Minibinder design against the Apea-like HEPN domain-containing protein

The target is the Apea-like HEPN domain-containing protein from Henriciella mobilis.

Target sequence: MLVKYVRATDTPNWLYSFTELWSVLEQICCIQSGQDHKKIVERVSTLYEDKAHTKLMLDHLRVRRNNIIHKGYEEKSDTSERILFQLNRYVTQALWLIVSNGLEFSSKDEWVEFLDTTGSVEALRAKKIMLDKAIKFRRQDP

Starting binder: MAREAEEDARLLREFAEDALDLFDLNDPEIRRELIELFREFERAFYDDSDDGGPRRRAIAERLLRLLRRVRR

Backbone model:
């Protein structure tokens, strides 16, 4: 009985930790707290090759948080720990890119522009070709 | 423990508040030190030993101190 009660009360700490880690993603994405959760998912997913998988995982985490807050907790505590571990990985991986700065960003604005540069390698390559054509046209001033 | 997860999340949030200022960092020695510390911090997430939590927190505090030196 007491052990069950203690496990039931651990949910507030899980939610607090989730909220703090989610706020880190908001800061990394330069999005105001509590705003535009879909844009957070979009920007974070840009950091991964399998964007579709990453979006599904992040959307799942977001929906689970919302369900716990508004509808009560329906899942076992070990599921909550797995969710926190997964969110920690997204947070630390994004922070690693900022700390290492292997792409040599020079400002927050450039970082955010990169996060919004979405699409597959093929789509980005096609956009680059079109941009090159536009530049060539505008430089050609007979 | 749940309390350790709360402390870890708080430290990560504190680090993240200042991390975006690292894009202005021009000192390669300091950047190298930050990179090495953050690699140690990340590895500590996979440390299942009893020392894993305290180790993560100690590394995070070193990261915060170094980051604050950079912001001067």
């Amino acid at each position: 009985m007491l052990v069950k009660y203690v496990r039931a009360t651990d949910t507030p700490n899980w939610l607090y930790s989730f909220t703090e880690l989610w706020s880190v993603l908001e800061q990394i994405c330069c999005i105001q707290s509590g705003q535009d959760h879909k844009k957070i998912v979009e920007r974070v997913s840009t950091l991964y090759e399998d964007k579709a998988h990453t979006k599904l995982m992040l959307d799942h985490l977001r929906v689970r948080r919302n369900n716990i807050i508004h509808k009560g907790y329906e899942e076992k505590s070990d599921t909550s720990e797995r969710i926190l571990f997964q969110l920690n990985r997204y947070v630390t991986q994004a922070l690693w890119l900022i700390v290492s700065n292997g792409l040599e960003f020079s400002s927050k604005d450039e970082w955010v522009e990169f996060l919004d540069t979405t699409g597959s390698v093929e789509a980005l390559r096609a956009k680059k070709i079109m941009l090159d054509k536009a530049i060539k046209f505008r430089r050609q001033d007979p | 423990m749940a309390r350790e997860a709360e402390e870890d999340a708080r430290l990560l949030r504190e680090f993240a508040e200042d991390a975006l200022d690292l894009f202005d960092l021009n000192d390669p020695e300091i950047r190298r030190e930050l990179i090495e510390l953050f690699r140690e911090f990340e590895r500590a997430f996979y440390d299942d030993s009893d020392d894993g939590g305290p180790r993560r927190r100690a590394i995070a505090e070193r990261l915060l101190r170094l980051l604050r030196r950079v912001r001067r």

All structures and outcomes here are computational predictions, and none has been tested in the lab.

Round 1 makes the edits F23Y and D24N in helix 1 of the starting binder. Its Phe23 sits among the target's Ile98, Asn101, Phe105, Ser107, Lys108 and Trp111, while its Asp24 grazes target Ser106. The pair is expected to reduce affinity sharply, so the starting design remains the current lead. The variant cannot be placed reliably on the target. The pocket may lack room for a hydroxyl, though either edit could be responsible.

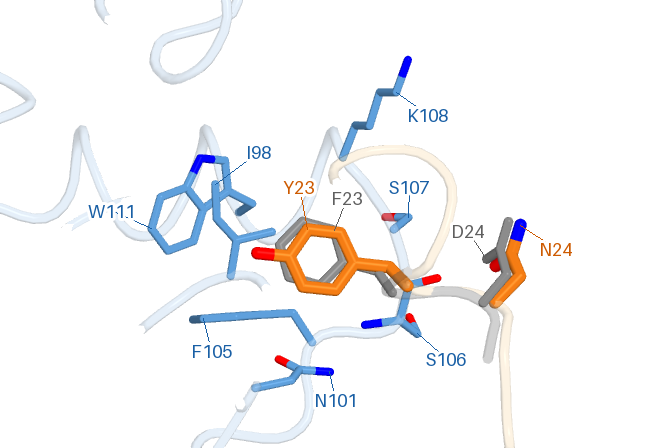
F23Y and D24N, with old side chains in gray, new ones in orange, and target residues including Ile98, Phe105, Ser106 and Trp111 in blue. Only one of the repeated predictions is pictured each time, with dashes for its possible hydrogen bonds; the discussion ignores those that don't recur across predictions.

Round 2 tries L22M at a helix 1 leucine that rests on target Val99. This is expected to hurt, and the leucine stays. Methionine makes no lasting contact with the target, which suggests that a branched, less flexible side chain holds the valine better.

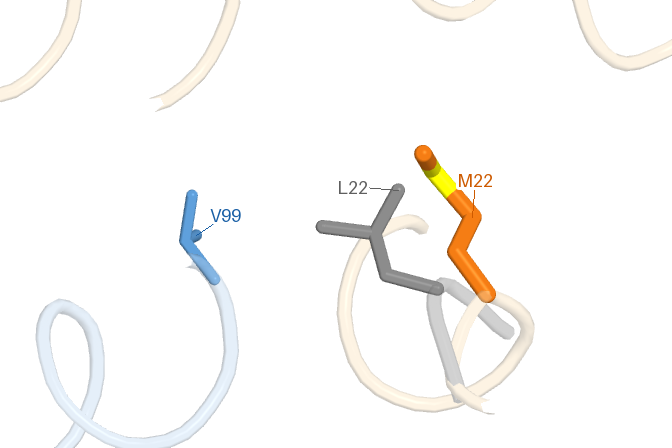
L22M beside target Val99.

Round 3 makes I35L in helix 2, where the isoleucine lies against target Trp96, Val99 and Ser100. The swap is expected to reduce affinity and is dropped. Leucine reaches the same residues, but binder Leu22 loses target Val99, so moving the branch point may disturb the neighbouring packing.

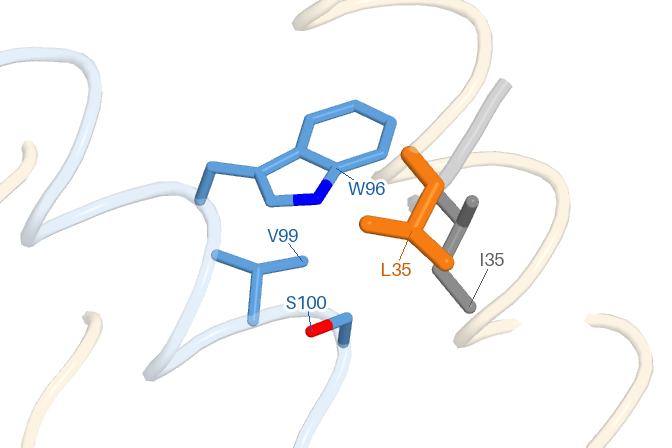
I35L with target Trp96, Val99 and Ser100.

Round 4 combines A2P, A16L and L20F in helix 1. Binder Ala2 touches target Asn13, Ala16 touches target Val24, and Leu20 meets target Ile98 and Lys108. Together the edits are expected to hurt, and none is kept. The proline has no stable partner, the new leucine moves to target Gln27, Ile28 and Leu95, and the phenylalanine adds target Cys30 and Trp111. The binder also shifts, possibly pushed by the extra bulk, and its Tyr46 loses a hydrogen bond to target Arg89.

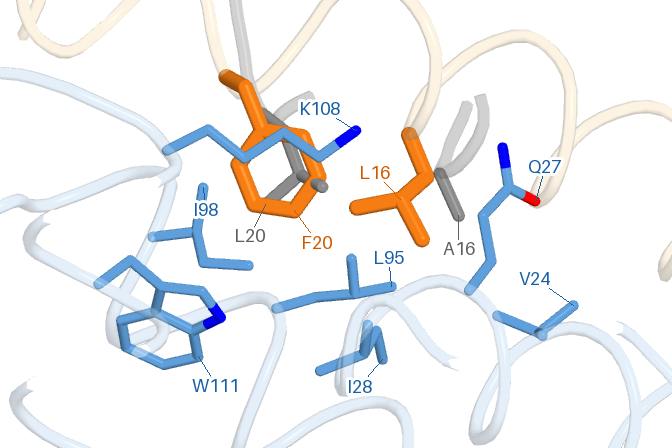
A16L and L20F among target Val24, Gln27, Ile28, Leu95, Ile98, Lys108 and Trp111.

Round 5 pairs A2R with E6F. Both old residues touch target Asn13, and the glutamate also meets target Tyr16 and has a backbone hydrogen bond with target Ser17. The pair is expected to enhance affinity and becomes the current lead. The phenylalanine keeps that bond and lies against target Tyr16 and Glu20, while the arginine only brushes Asn13. Binder Met1 gains target Trp14 and Ser80. Replacing a negative charge near Glu20 with a ring is a plausible benefit, but the two edits are not tested separately.

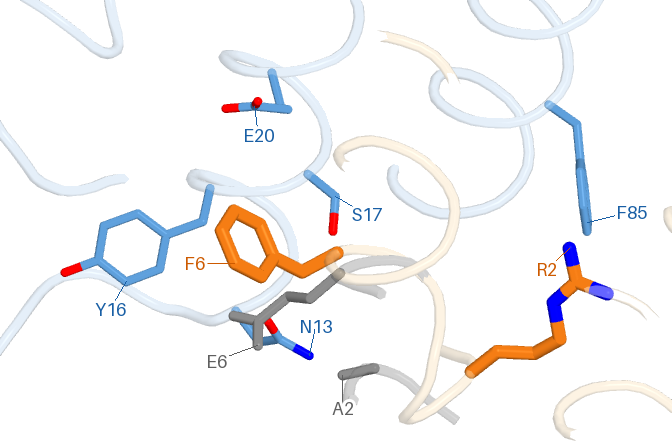
A2R and E6F near target Asn13, Tyr16, Ser17 and Glu20.

Round 6 brings R13K, F23Y and D24L. In helix 1, binder Arg13 forms a salt bridge with target Glu20, hydrogen bonds to target Ser23 and touches target Val24. Binder Phe23 fills its pocket, with Asp24 at the rim. The set is expected to hurt badly and is discarded. No reliable binding mode emerges. The tyrosine shared with round 1 is a suspect, although it again comes with other edits.

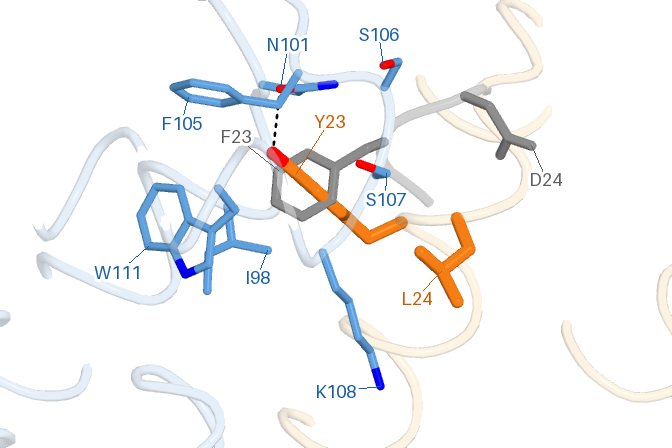
F23Y and D24L with target Ile98, Phe105, Ser106, Lys108 and Trp111.

Round 7 tests L12Q and F23W. Binder Leu12, in helix 1, touches target Thr92, and binder Phe23 lies against target Ile98, Phe105, Trp111 and their neighbours. A large loss of affinity is expected, so the current lead stands. The variant's position on the target is uncertain. Tryptophan may be too big for the pocket, or glutamine too polar to replace the leucine.

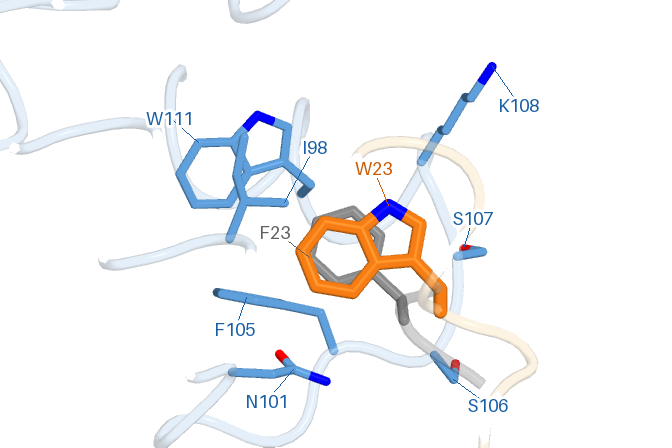
F23W with target Ile98, Asn101, Phe105 and Trp111.

Round 8 makes F45Q in helix 2, where the ring lies against target Phe85 and Asn88. The edit is expected to help and joins the current lead. Glutamine hydrogen bonds to Asn88, and in helix 1 the binder's Ala9 and Ala16 gain contact with target Ser17 and Val24, respectively. An amide probably suits the polar asparagine better than a ring does.

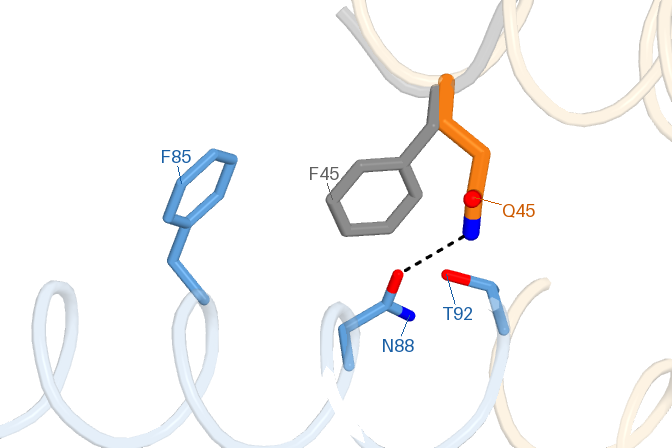
F45Q beside target Phe85, Asn88 and Thr92.

Round 9 enlarges those two alanines with A9V and A16L. The first touches target Ser17 and Leu21, the second target Val24. The edits are expected to reduce affinity greatly and are set aside. Valine adds target Glu20, and leucine adds target Gln27, Ile28 and Leu95. However, binder Glu17 loses its backbone hydrogen bond with Gln27, and binder Leu20 leaves target Ile98. Small side chains may be what lets helix 1 sit close.

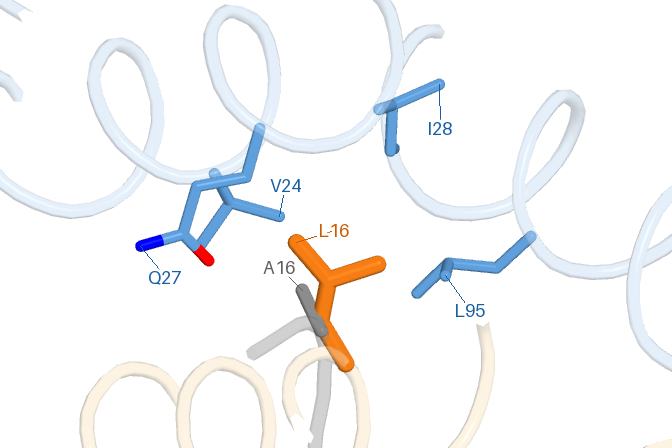
A16L with target Val24, Gln27, Ile28 and Leu95.

Round 10 uses Y46F to remove the hydroxyl from a helix 2 tyrosine that touches target Phe85. Affinity is expected to stay about the same, and the current lead keeps its tyrosine. Phenylalanine holds Phe85 and adds target Arg89, while binder Asp21 loses a salt bridge to target Lys108. The hydroxyl appears to matter little in this design.

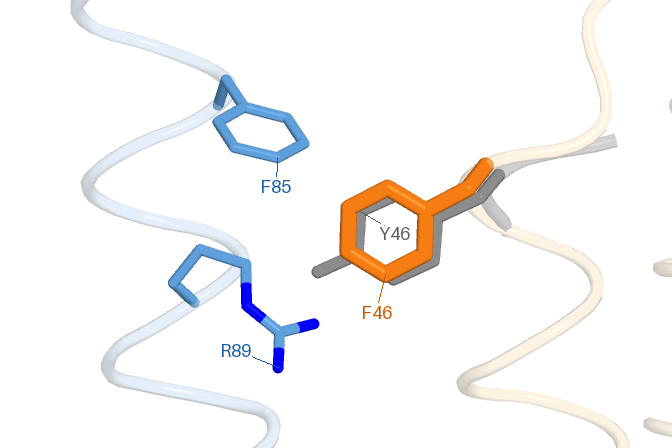
Y46F beside target Phe85 and Arg89.

Round 11 makes F23T alone, replacing the ring that meets target Ile98, Asn101, Phe105, Ser107 and Trp111. This is expected to hurt severely and is not adopted. Threonine makes only a backbone hydrogen bond with Asn101. It is probably too small and polar to fill the pocket, and here the loss can be assigned to this one position.

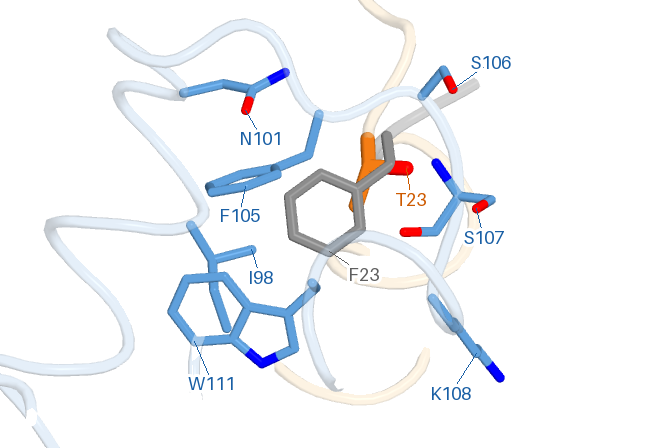
F23T with target Ile98, Asn101, Phe105, Ser107 and Trp111.

Round 12 introduces A19K at a helix 1 alanine that only skims target Leu95 and Ile98. Lysine is expected to reduce affinity drastically, so the alanine stays. No dependable placement is found for the variant. A long, charged side chain likely cannot fit against this hydrophobic surface, so even a residue with little contact can be tightly constrained.

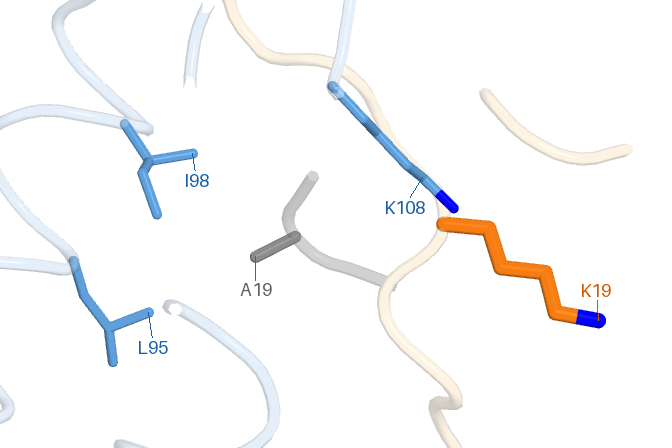
A19K, overlaid on the earlier design's pose, near target Leu95, Ile98 and Lys108.

Round 13 combines E17P and F38L. Binder Glu17 has a backbone hydrogen bond with target Gln27, and binder Phe38, in helix 2, spans target Thr92, Leu95, Trp96 and Val99. The combination is expected to hurt a great deal and is dropped. The complex is too uncertain to give contacts. Proline may kink helix 1, and leucine may cover less of the hydrophobic patch, but their effects cannot be separated.

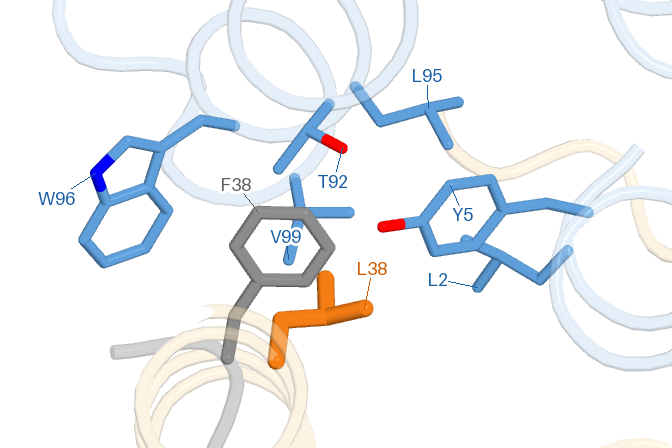
F38L with target Thr92, Leu95, Trp96 and Val99.

Round 14 tries A16M by itself, at the alanine facing target Val24. The edit is expected to reduce affinity, leaving the current lead unchanged. Methionine keeps Val24 and reaches target Gln27, Ile28 and Leu95, yet binder Arg13 loses target Ser23 and binder Glu17 loses its bond with Gln27. Added bulk here seems to cost more in helix fit than it returns in contact.

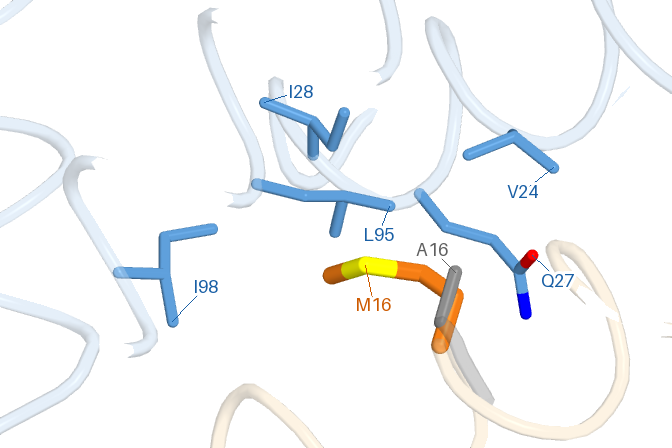
A16M among target Val24, Gln27, Ile28 and Leu95.

Round 15 makes F6E and A16V. Binder Phe6 now touches target Asn13 and Tyr16 and has a backbone bond with target Ser17, while binder Ala16 rests on target Val24. These edits are expected to hurt substantially, and neither is kept. Glutamate retains only Tyr16, valine trades Val24 for target Gln27, Ile28 and Leu95, and binder Ala9 loses target Ser17 and Leu21. Both edits may contribute to unseating the start of helix 1.

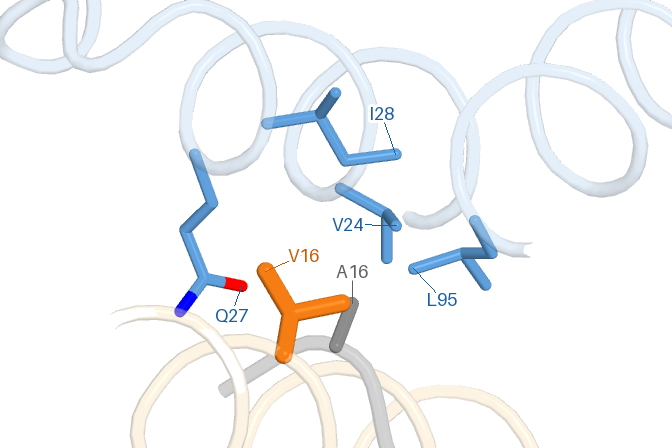
A16V with target Val24, Gln27, Ile28 and Leu95.

Round 16 applies F6E, A16L and L20F. The binder's Phe6 and Ala16 start as in the previous round, and its Leu20 touches target Ile98 and Lys108. Affinity is expected to fall steeply, and the current lead holds. Glutamate again keeps only target Tyr16. The new leucine adds target Gln27, Ile28 and Leu95, and the phenylalanine adds target Ile28, Cys30 and Trp111. Wider contact apparently fails to offset crowding or the lost contacts with target Ser17.

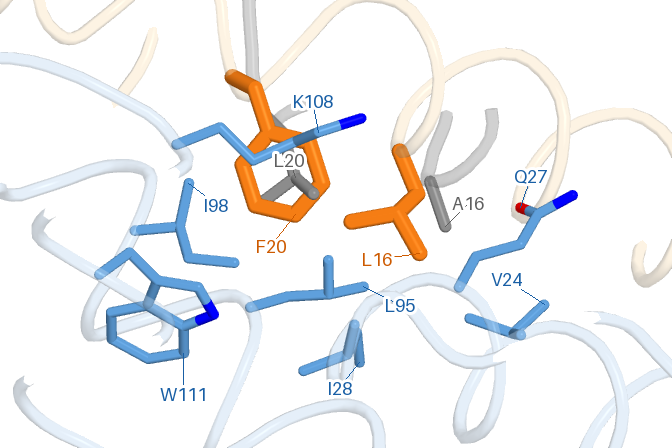
A16L and L20F near target Val24, Ile28, Leu95, Ile98, Lys108 and Trp111.

Round 17 makes A5M and R10Y in helix 1 and R39Q in helix 2. Binder Ala5 has a backbone hydrogen bond with target Ser17, Arg10 grazes target Glu20, and Arg39 lies on target Trp96. The set is expected to enhance affinity and is carried into the current lead. Methionine keeps the bond and reaches target Leu84 and Phe85, while tyrosine and glutamine keep their predecessors' contacts. Binder Phe6 moves from target Tyr16 to Leu84, and binder Glu42 gains a hydrogen bond to target Thr92. The new hydrophobic packing may explain the gain, though no single edit can be credited.

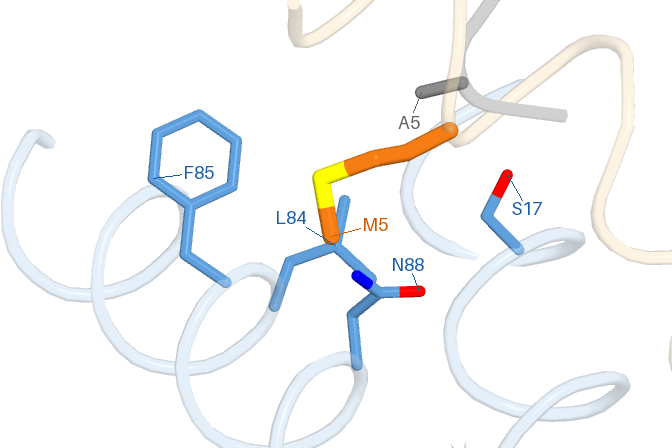
A5M with target Ser17, Leu84, Phe85 and Asn88.

Round 18 tests F6L, L20K and Y46I. Binder Phe6 meets target Ser17 and Leu84, Leu20 lies against target Ile98, Lys108 and Trp111, and Tyr46 just reaches target Arg89. The edits are expected to hurt heavily and are discarded. The new leucine settles on target Asn13, Tyr16 and Ser17, the isoleucine stays marginal, and the lysine finds no stable partner. A positive charge plausibly suits neither the hydrophobic patch nor nearby Lys108, but the other edits may share the cost.

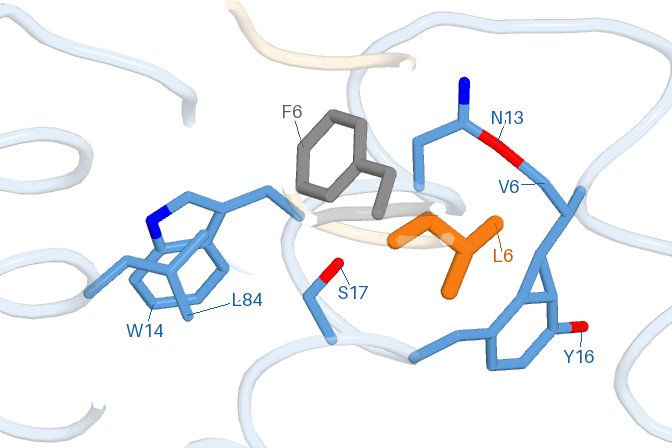
F6L near target Asn13, Tyr16, Ser17 and Leu84.

Round 19 combines A9V, R13K and A16L. Binder Ala9 touches target Ser17 and Leu21, Arg13 pairs with target Glu20 and touches target Ser23, and Ala16 meets target Val24 and Gln27. The set is expected to reduce affinity strongly and is not kept. Lysine preserves the salt bridge and both enlarged residues reach more of the target, but binder Leu20 loses target Ile98 and Trp111. The resemblance to round 9 points to bulk at the alanine positions as the likely cause.

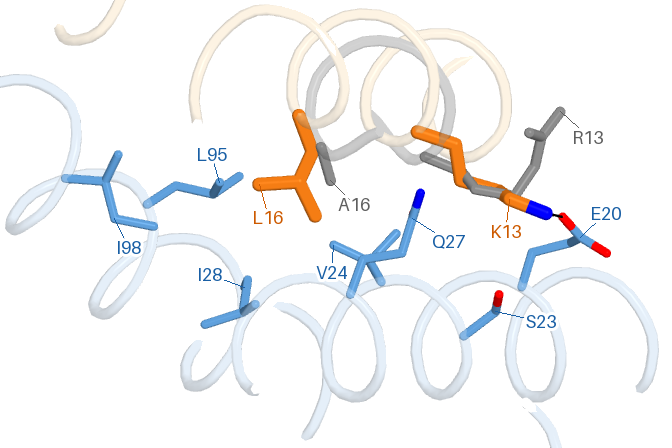
R13K and A16L with target Glu20, Ser23, Val24, Gln27, Ile28 and Leu95.

The best design overall comes from round 17 and carries A2R, A5M, E6F, R10Y, R39Q and F45Q. Together these edits are expected to enhance affinity greatly over the start, and the interface is predicted with confidence.

Final binder: MRREMFEDAYLLREFAEDALDLFDLNDPEIRRELIELFQEFERAQYDDSDDGGPRRRAIAERLLRLLRRVRR

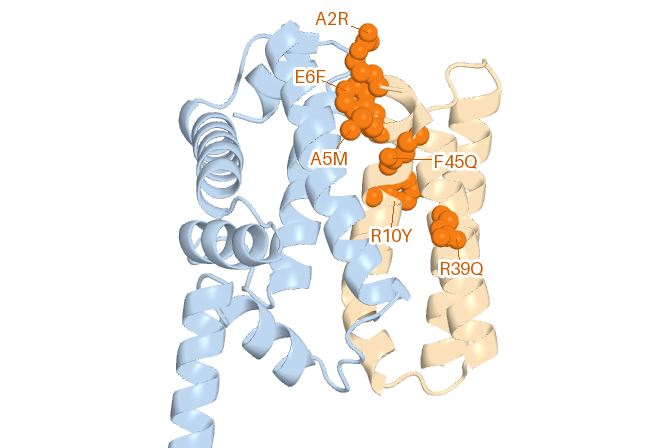
The final complex, with the target in pale blue, the binder in pale orange and side chains that differ from the start as orange spheres.

The predictions favor a binder with hydrophobic anchors on both helices. Binder Phe23 fills the pocket around target Ile98, Phe105 and Trp111, supported by binder Leu20. The binder's Leu22, Ile35 and Phe38 gather around target Val99, with the latter two also covering target Trp96, and even the mild swaps L22M and I35L are expected to hurt. Polar links run from binder Arg13 to target Glu20, from binder Arg31 to the backbone of target Val99, and from binder Glu42 to target Thr92. Glutamine is favored over phenylalanine at binder position 45. Methionine at 5 and phenylalanine at 6, near target Leu84, also appear favorable, though each arrives with other edits.

The predictions also favor keeping alanine at binder positions 16 and 19, and probably at 9, where helix 1 seems to need a close approach. They argue against replacing Phe23 and, on the weaker evidence of combined edits, against lysine or phenylalanine at 20 and proline at 17. Along helix 1, a larger side chain that touches more of the target is often expected to reduce affinity.